Biochemist: How does a small protein grip a surface where greasy helical side chains lie beside a loop with a tyrosine and exposed backbone? The target is an oligoketide cyclase/lipid transport protein from Candidatus Kinetoplastibacterium.

Its sequence is: MHKIYKSTILPYSANQMFDLVANIDKYQEFMPWCGGSKIEYHDDIQTKASIIMIIYGISNSFTTLNRYKYPNKIDIELVDGPFSYLSGGWTFTEKMKDSCVVEFELEYSFSSKLLSMVISPVFSHIANSFICKFQERANHIYGKKD

The starting 66-residue minibinder is: DDELDFELDEEDYELLERFAKNAKEALEEYEREGAEEGDEDEREFVAVLRRVYRRVERRLERRRAQ

Co-folded model of the target and the binder:
Amino acid sequence: MHKIYKSTILPYSANQMFDLVANIDKYQEFMPWCGGSKIEYHDDIQTKASIIMIIYGISNSFTTLNRYKYPNKIDIELVDGPFSYLSGGWTFTEKMKDSCVVEFELEYSFSSKLLSMVISPVFSHIANSFICKFQERANHIYGKKD
Amino acid sequence: DDELDFELDEEDYELLERFAKNAKEALEEYEREGAEEGDEDEREFVAVLRRVYRRVERRLERRRAQ
């Protein structure tokens, strides 16, 4: 069993950060491990999406159901993939007009022994970097540009 | 145990070969650029990648010897 928790305060609103994290279609643009994504369906309260994860030539696809409480919470539930379980979520807590605390938590276990011994250690470090990647993306999309 | 001691089929070995090739290239890139002093997260990641790479490479070497 692997557990990840990260938290940081960012100079963007809860709405801004929620929108970035919820937009799975854009992950391939800035997540090096993401080989592609497909939105199976999407509405105001949830998204079912598949993501292709590529880690040093090993490709796996997984599907999640992400449930929203806009703009403060995204819950992540595994639908299908190379995990015996995966669950977690994002929390966005407005602190000031233009800042929020972003929290990410994830629990997971790979279903194959090969993936557990080869991919899981690398995936753990990748998952621990997710907030940093979203911060970089937010700087690009919402921050000052030259 | 830190060894890949279980049964692997041909598809598994093909995946391991791809992983080893790509991981080796990444590790060589890190060596050329060097980690910034104080970049603990990058140093920890490189250590993890090297450990997994060696685990995979030992399994592949064992297969080649058969």

Structural biologist: Every structure and outcome here is a prediction, unsupported by experiment. The site spans the target's helical residues from K113 to S129, loop residues Y56 and G57, and the flanking strand residues I55 and I58. The binder faces it with an N-terminal loop and two helices. Each step mutates the current lead, which initially is the starting design.

Biochemist: Binder E44, in helix 2, just grazes target H125. Would you expect E44D to destabilise the complex?

Structural biologist: No, the complex is likely stabilised, and this becomes the current lead. The shorter aspartate keeps the charge but has no lasting target contact, so the contacts don't explain the gain.

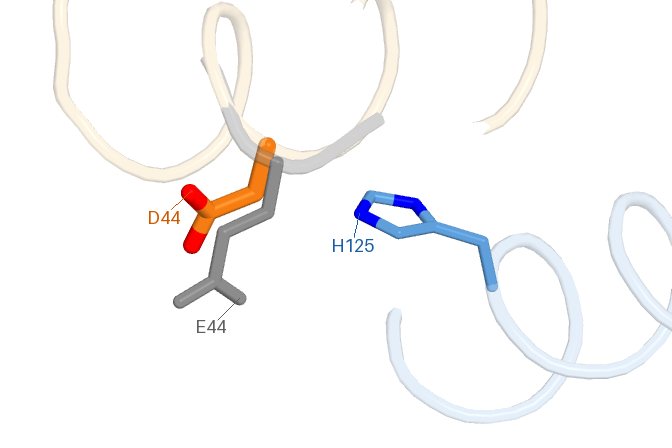
E44D near target H125, with the old side chain gray, the new one orange and target residues blue, as in all close-ups. Only one of the repeated predictions is pictured each time, with dashes for its possible hydrogen bonds; the text follows the consensus of the predictions, so the two can differ.

Biochemist: Binder F6, in the loop, rests on target K113 and L114, while N22 in helix 1 touches target Y56 and hydrogen-bonds to its backbone. Is F6G with N22G expected to enhance or reduce affinity?

Structural biologist: It is expected to reduce it sharply, and no reliable binding arrangement emerges. Glycine removes both side chains and can loosen a helix, but either mutation could be responsible.

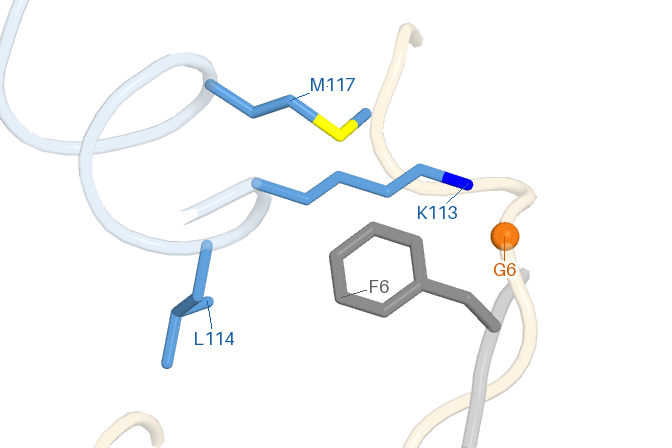
F6G with target K113, L114 and M117.

Biochemist: Binder L15 in helix 1 contacts target I58 and L114, and F45 in helix 2 contacts Y56, V122 and H125. Does L15Y with F45W improve binding?

Structural biologist: No, predicted binding is far worse. W45 keeps the same partners, but Y15 loses I58. Binder R18 also loses its hydrogen bond to the G57 backbone, and binder F19 loses Y56. The added bulk may shift helix 1 away from the target's loop.

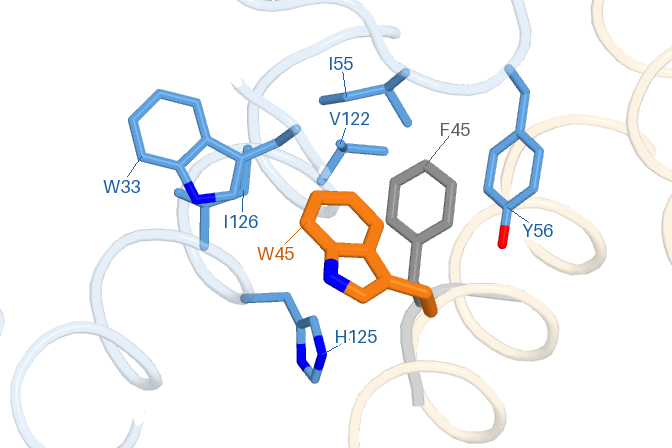
F45W with target Y56, V122, H125 and neighbours, the old binder laid onto the new pose.

Biochemist: Would F6L alone, replacing the ring against target K113 and L114, destabilise the complex?

Structural biologist: Yes, probably severely, as the model finds no convincing placement. Leucine is still hydrophobic, which suggests that the ring's size or flat shape matters.

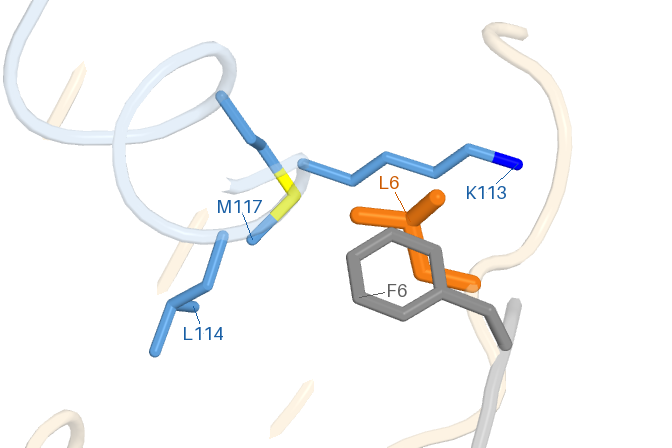
F6L with target K113, L114 and M117.

Biochemist: Binder L49, in helix 2, lies against target Y56. Is L49F enhancing or reducing?

Structural biologist: It is expected to be strongly reducing, with no dependable docking. Aromatic rings can pair well, but there may be no room for another beside this tyrosine.

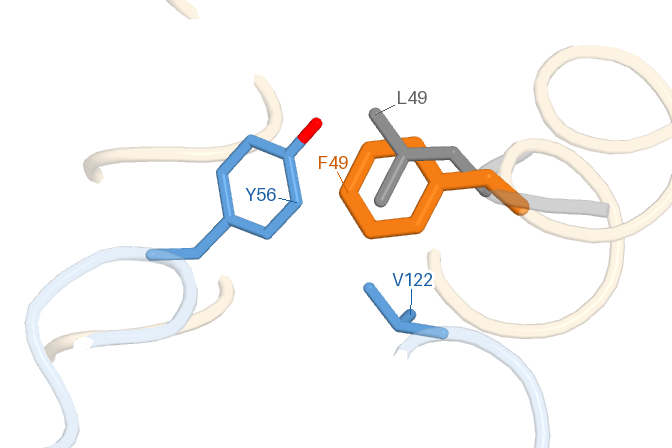
L49F laid onto the earlier design's pose, with target Y56 and V122.

Biochemist: Binder A23 in helix 1 only brushes that same Y56. Does A23L with L49T make it bind better?

Structural biologist: No, it is predicted to bind much worse, and its position becomes uncertain. Leucine might crowd the tyrosine, or the small, polar threonine might cover it poorly.

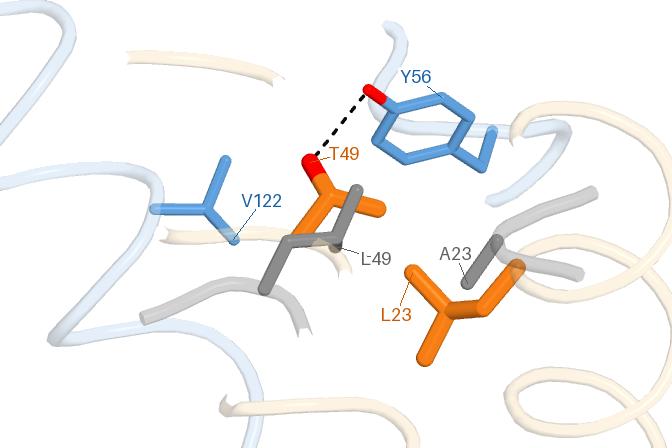
L49T and A23L with target Y56 and V122.

Biochemist: Binder D2, in the loop, hardly reaches target M117. Would D2M destabilise the complex?

Structural biologist: Yes, likely by a lot, leaving no trustworthy model of it. Such a marginal contact doesn't account for so large a loss.

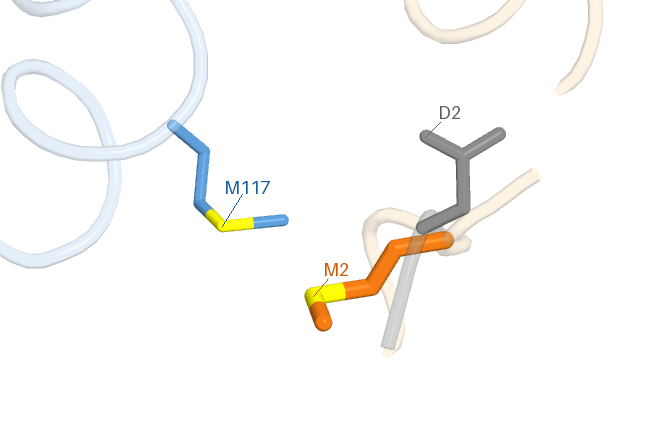
D2M with target M117.

Biochemist: What about D2E, at that faint M117 contact, with F6A, at the ring touching target K113 and L114? Enhancing or reducing?

Structural biologist: A steep reduction is expected, with no settled binding mode. I suspect the missing ring, since F6L alone also fares badly, but this pair can't establish that.

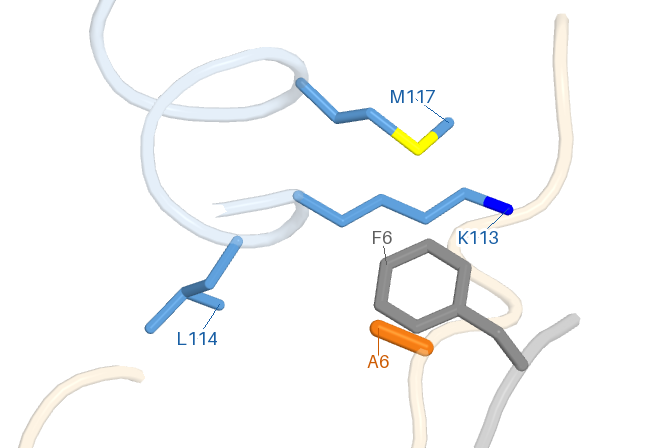
F6A with target K113, L114 and M117.

Biochemist: Now D2E comes with F45L, replacing the ring against target Y56, V122 and H125. Does binding improve?

Structural biologist: Yes, predicted binding goes up, and both mutations enter the current lead. E2 still only skims M117, and L45 keeps just H125. Binder D41 gains hydrogen bonds to H125, including one involving backbone. Binder R18 gains contact with I58, though R18 and N22 lose their hydrogen bonds to the target's loop backbone. A smaller residue at 45 may let helix 2 settle closer to H125, but neither mutation is isolated.

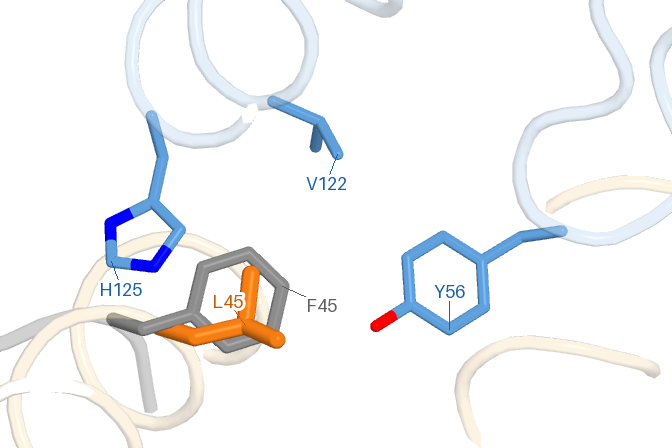
F45L with target Y56, V122 and H125.

Biochemist: In this lead, binder F6 touches target M117 as well as K113 and L114. Would F6L destabilise this complex?

Structural biologist: Yes, it is likely much less stable. Leucine reaches the same residues, but binder R55 stops resting on M117, and R18 trades its I58 contact for a hydrogen bond to the G57 backbone. Keeping the same neighbours apparently doesn't reproduce the ring's fit.

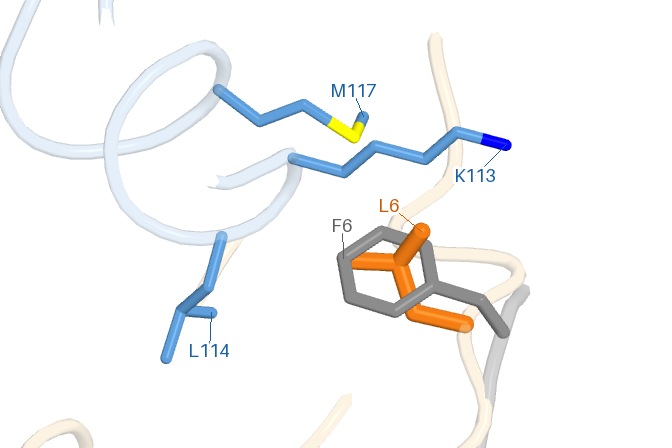
F6L in the updated lead, with target K113, L114 and M117.

Biochemist: Binder L15 bridges target I58 and L114. Is L15E enhancing or reducing?

Structural biologist: It is expected to be heavily reducing, and the binder can't be placed with confidence. A carboxylate between those hydrocarbon side chains would probably shed water without gaining a polar partner.

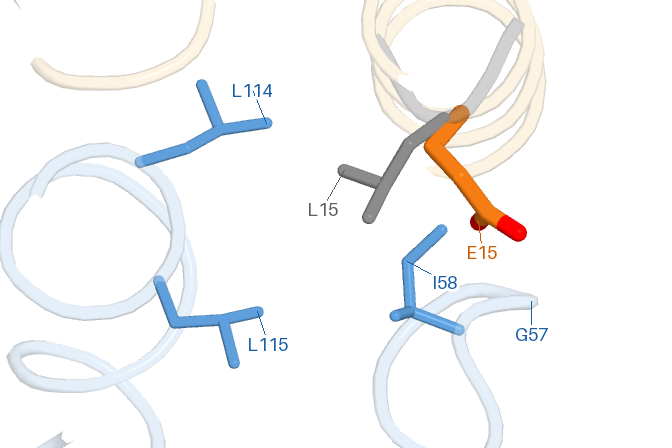
L15E laid onto the earlier design's pose, with target G57, I58, L114 and L115.

Biochemist: Binder G38, in a loop, has no persistent target contact, and V48 in helix 2 meets target P121 and V122. Does G38A with V48I help binding?

Structural biologist: Yes, binding is predicted to rise, and the pair joins the current lead. I48 keeps both partners and adds H125, while A38 stays off the target. The extra methylene may fill a gap, though alanine could also help by stiffening the loop.

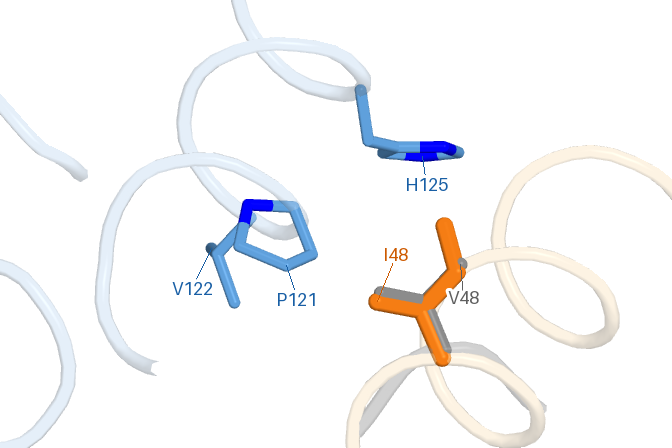
V48I with target P121, V122 and H125.

Biochemist: Binder D41 in helix 2 now hydrogen-bonds to target H125 and S129, and L49 still meets Y56. Would D41W with L49V destabilise the complex?

Structural biologist: Yes, likely considerably. W41 retains hydrogen bonds to both and spreads over target P32, I55, H125, I126, S129 and K133. V49 keeps Y56, which binder L45 and V46 now touch too. However, binder L4 loses V118, L15 loses I58 and F19 loses Y56. The new contacts seem to come at the expense of the existing hydrophobic fit.

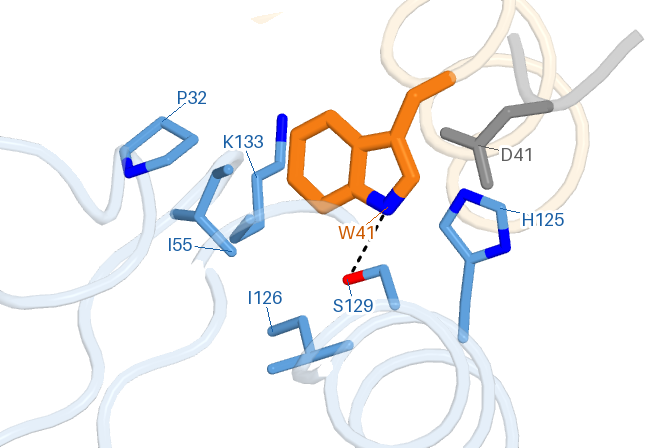
D41W with target P32, I55, H125, I126, S129 and K133.

Biochemist: Binder E2 glances off target M117, and F19 in helix 1 sits against Y56, I58 and V118. Is E2M with F19G enhancing or reducing?

Structural biologist: It is expected to be drastically reducing, with no credible bound structure. Losing a ring that links the target's loop and helix could well leave a cavity, but methionine at position 2 has already fared badly alone.

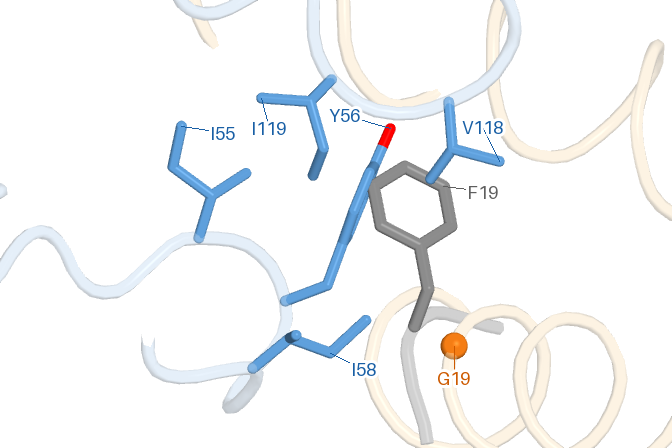
F19G with target I55, Y56, I58, V118 and I119.

Biochemist: Binder L4, in the loop, covers target L114, M117 and V118, and L45 touches H125. Does L4Y with L45Y improve binding?

Structural biologist: No, the prediction is far worse. Y45 contacts Y56, V122 and H125 and hydrogen-bonds to Y56, and binder N22 regains its bond to that residue's backbone. But Y4 keeps only M117, binder V56 loses V118, and D41 loses its bond to S129. The weaker coverage of the target's helix plausibly outweighs the gains.

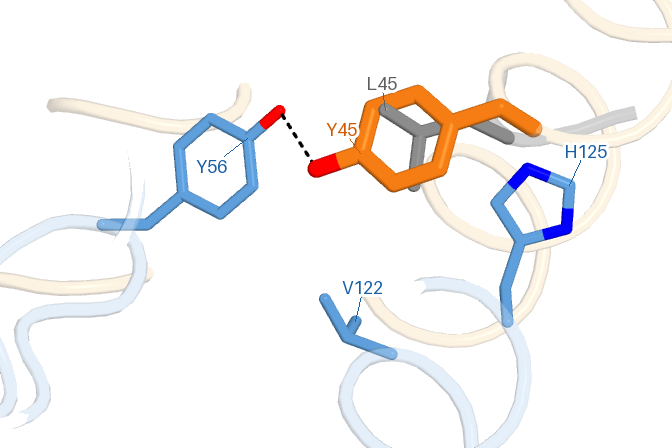
L45Y with target Y56, V122 and H125.

Biochemist: Binder E3, in the loop, scarcely meets target M117, and L16 in helix 1 leans on L114. Would E3W with L16F destabilise the complex?

Structural biologist: Yes, a major destabilisation is likely, and the binding geometry is unresolved. Either large ring might disturb the fit around L114 and M117.

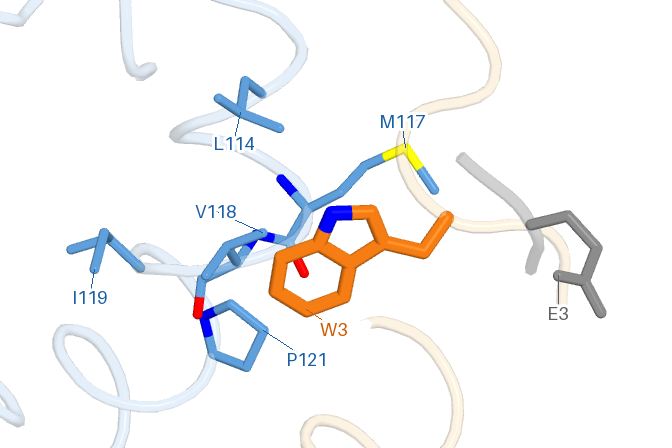
E3W laid onto the earlier design's pose, with target L114, M117, V118 and neighbours.

Biochemist: Binder R55, in helix 2, lies along target M117 and hydrogen-bonds to its backbone. Is R55V enhancing or reducing?

Structural biologist: It is expected to be neither, so the current lead stands. Valine makes no sustained target contact, and binder L4 loses V118. The arginine's bond may be worth little because water competes for it.

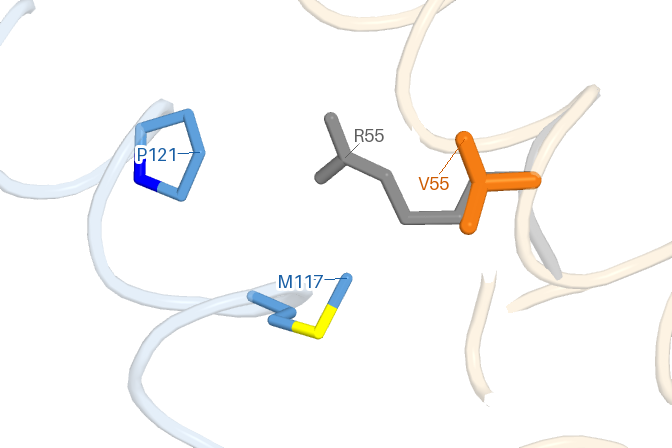
R55V with target M117 and P121.

Biochemist: Does L16Y alone, replacing the leucine against target L114, make it bind better?

Structural biologist: No, predicted binding falls greatly, with no well-defined complex. Together with the variant containing L16F, this suggests a space too tight for an aromatic ring.

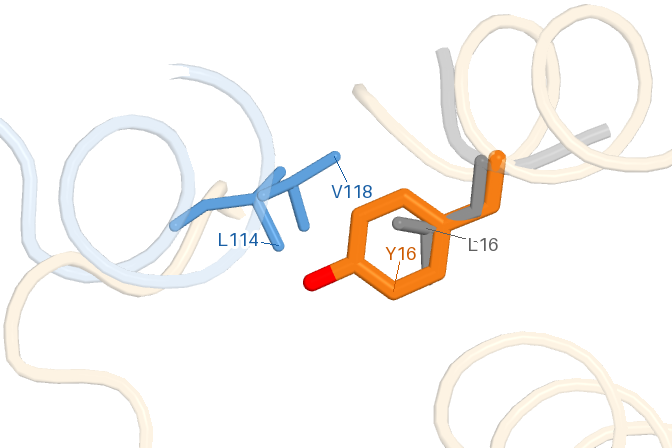
L16Y laid onto the earlier design's pose, with target L114 and V118.

Biochemist: Which design comes out best overall?

Structural biologist: The one carrying D2E, G38A, E44D, F45L and V48I. It is predicted to bind far better than the start, with a confidently modelled interface.

Its sequence is: DEELDFELDEEDYELLERFAKNAKEALEEYEREGAEEADEDERDLVAILRRVYRRVERRLERRRAQ

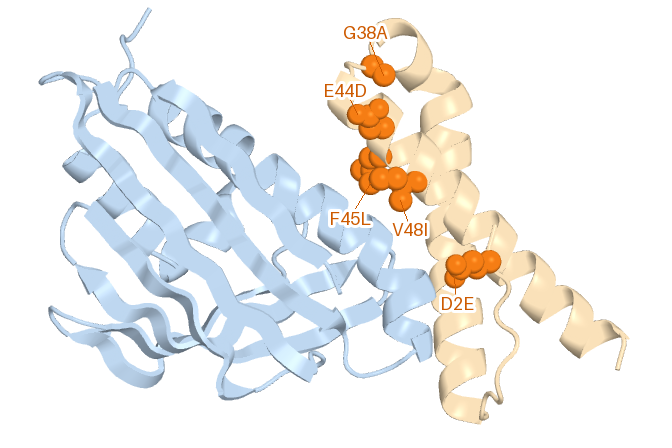
The whole final complex, with the target pale blue, the binder pale orange and the side chains that differ from the start as orange spheres.

Biochemist: So what does this target want from a binder?

Structural biologist: The predictions favor closely fitted hydrophobic side chains. That means phenylalanine at binder position 6 against target K113, L114 and M117, and leucines at 15 for I58 and L114, at 16 for L114 and at 49 for Y56. The best model also uses binder L4, F19, V52 and V56 around target V118, though none is varied alone.

Near target H125, they favor binder L45 and I48, each introduced alongside another mutation, with D41 hydrogen-bonding to H125 and S129. Binder R55 appears dispensable.

They argue against shrinking F6, putting a negative charge at 15, placing aromatic rings at 16 or 49, or swapping the acid at 2 for methionine. Extra contacts are not favored when they cost the existing fit around target Y56, I58, L114 and V118.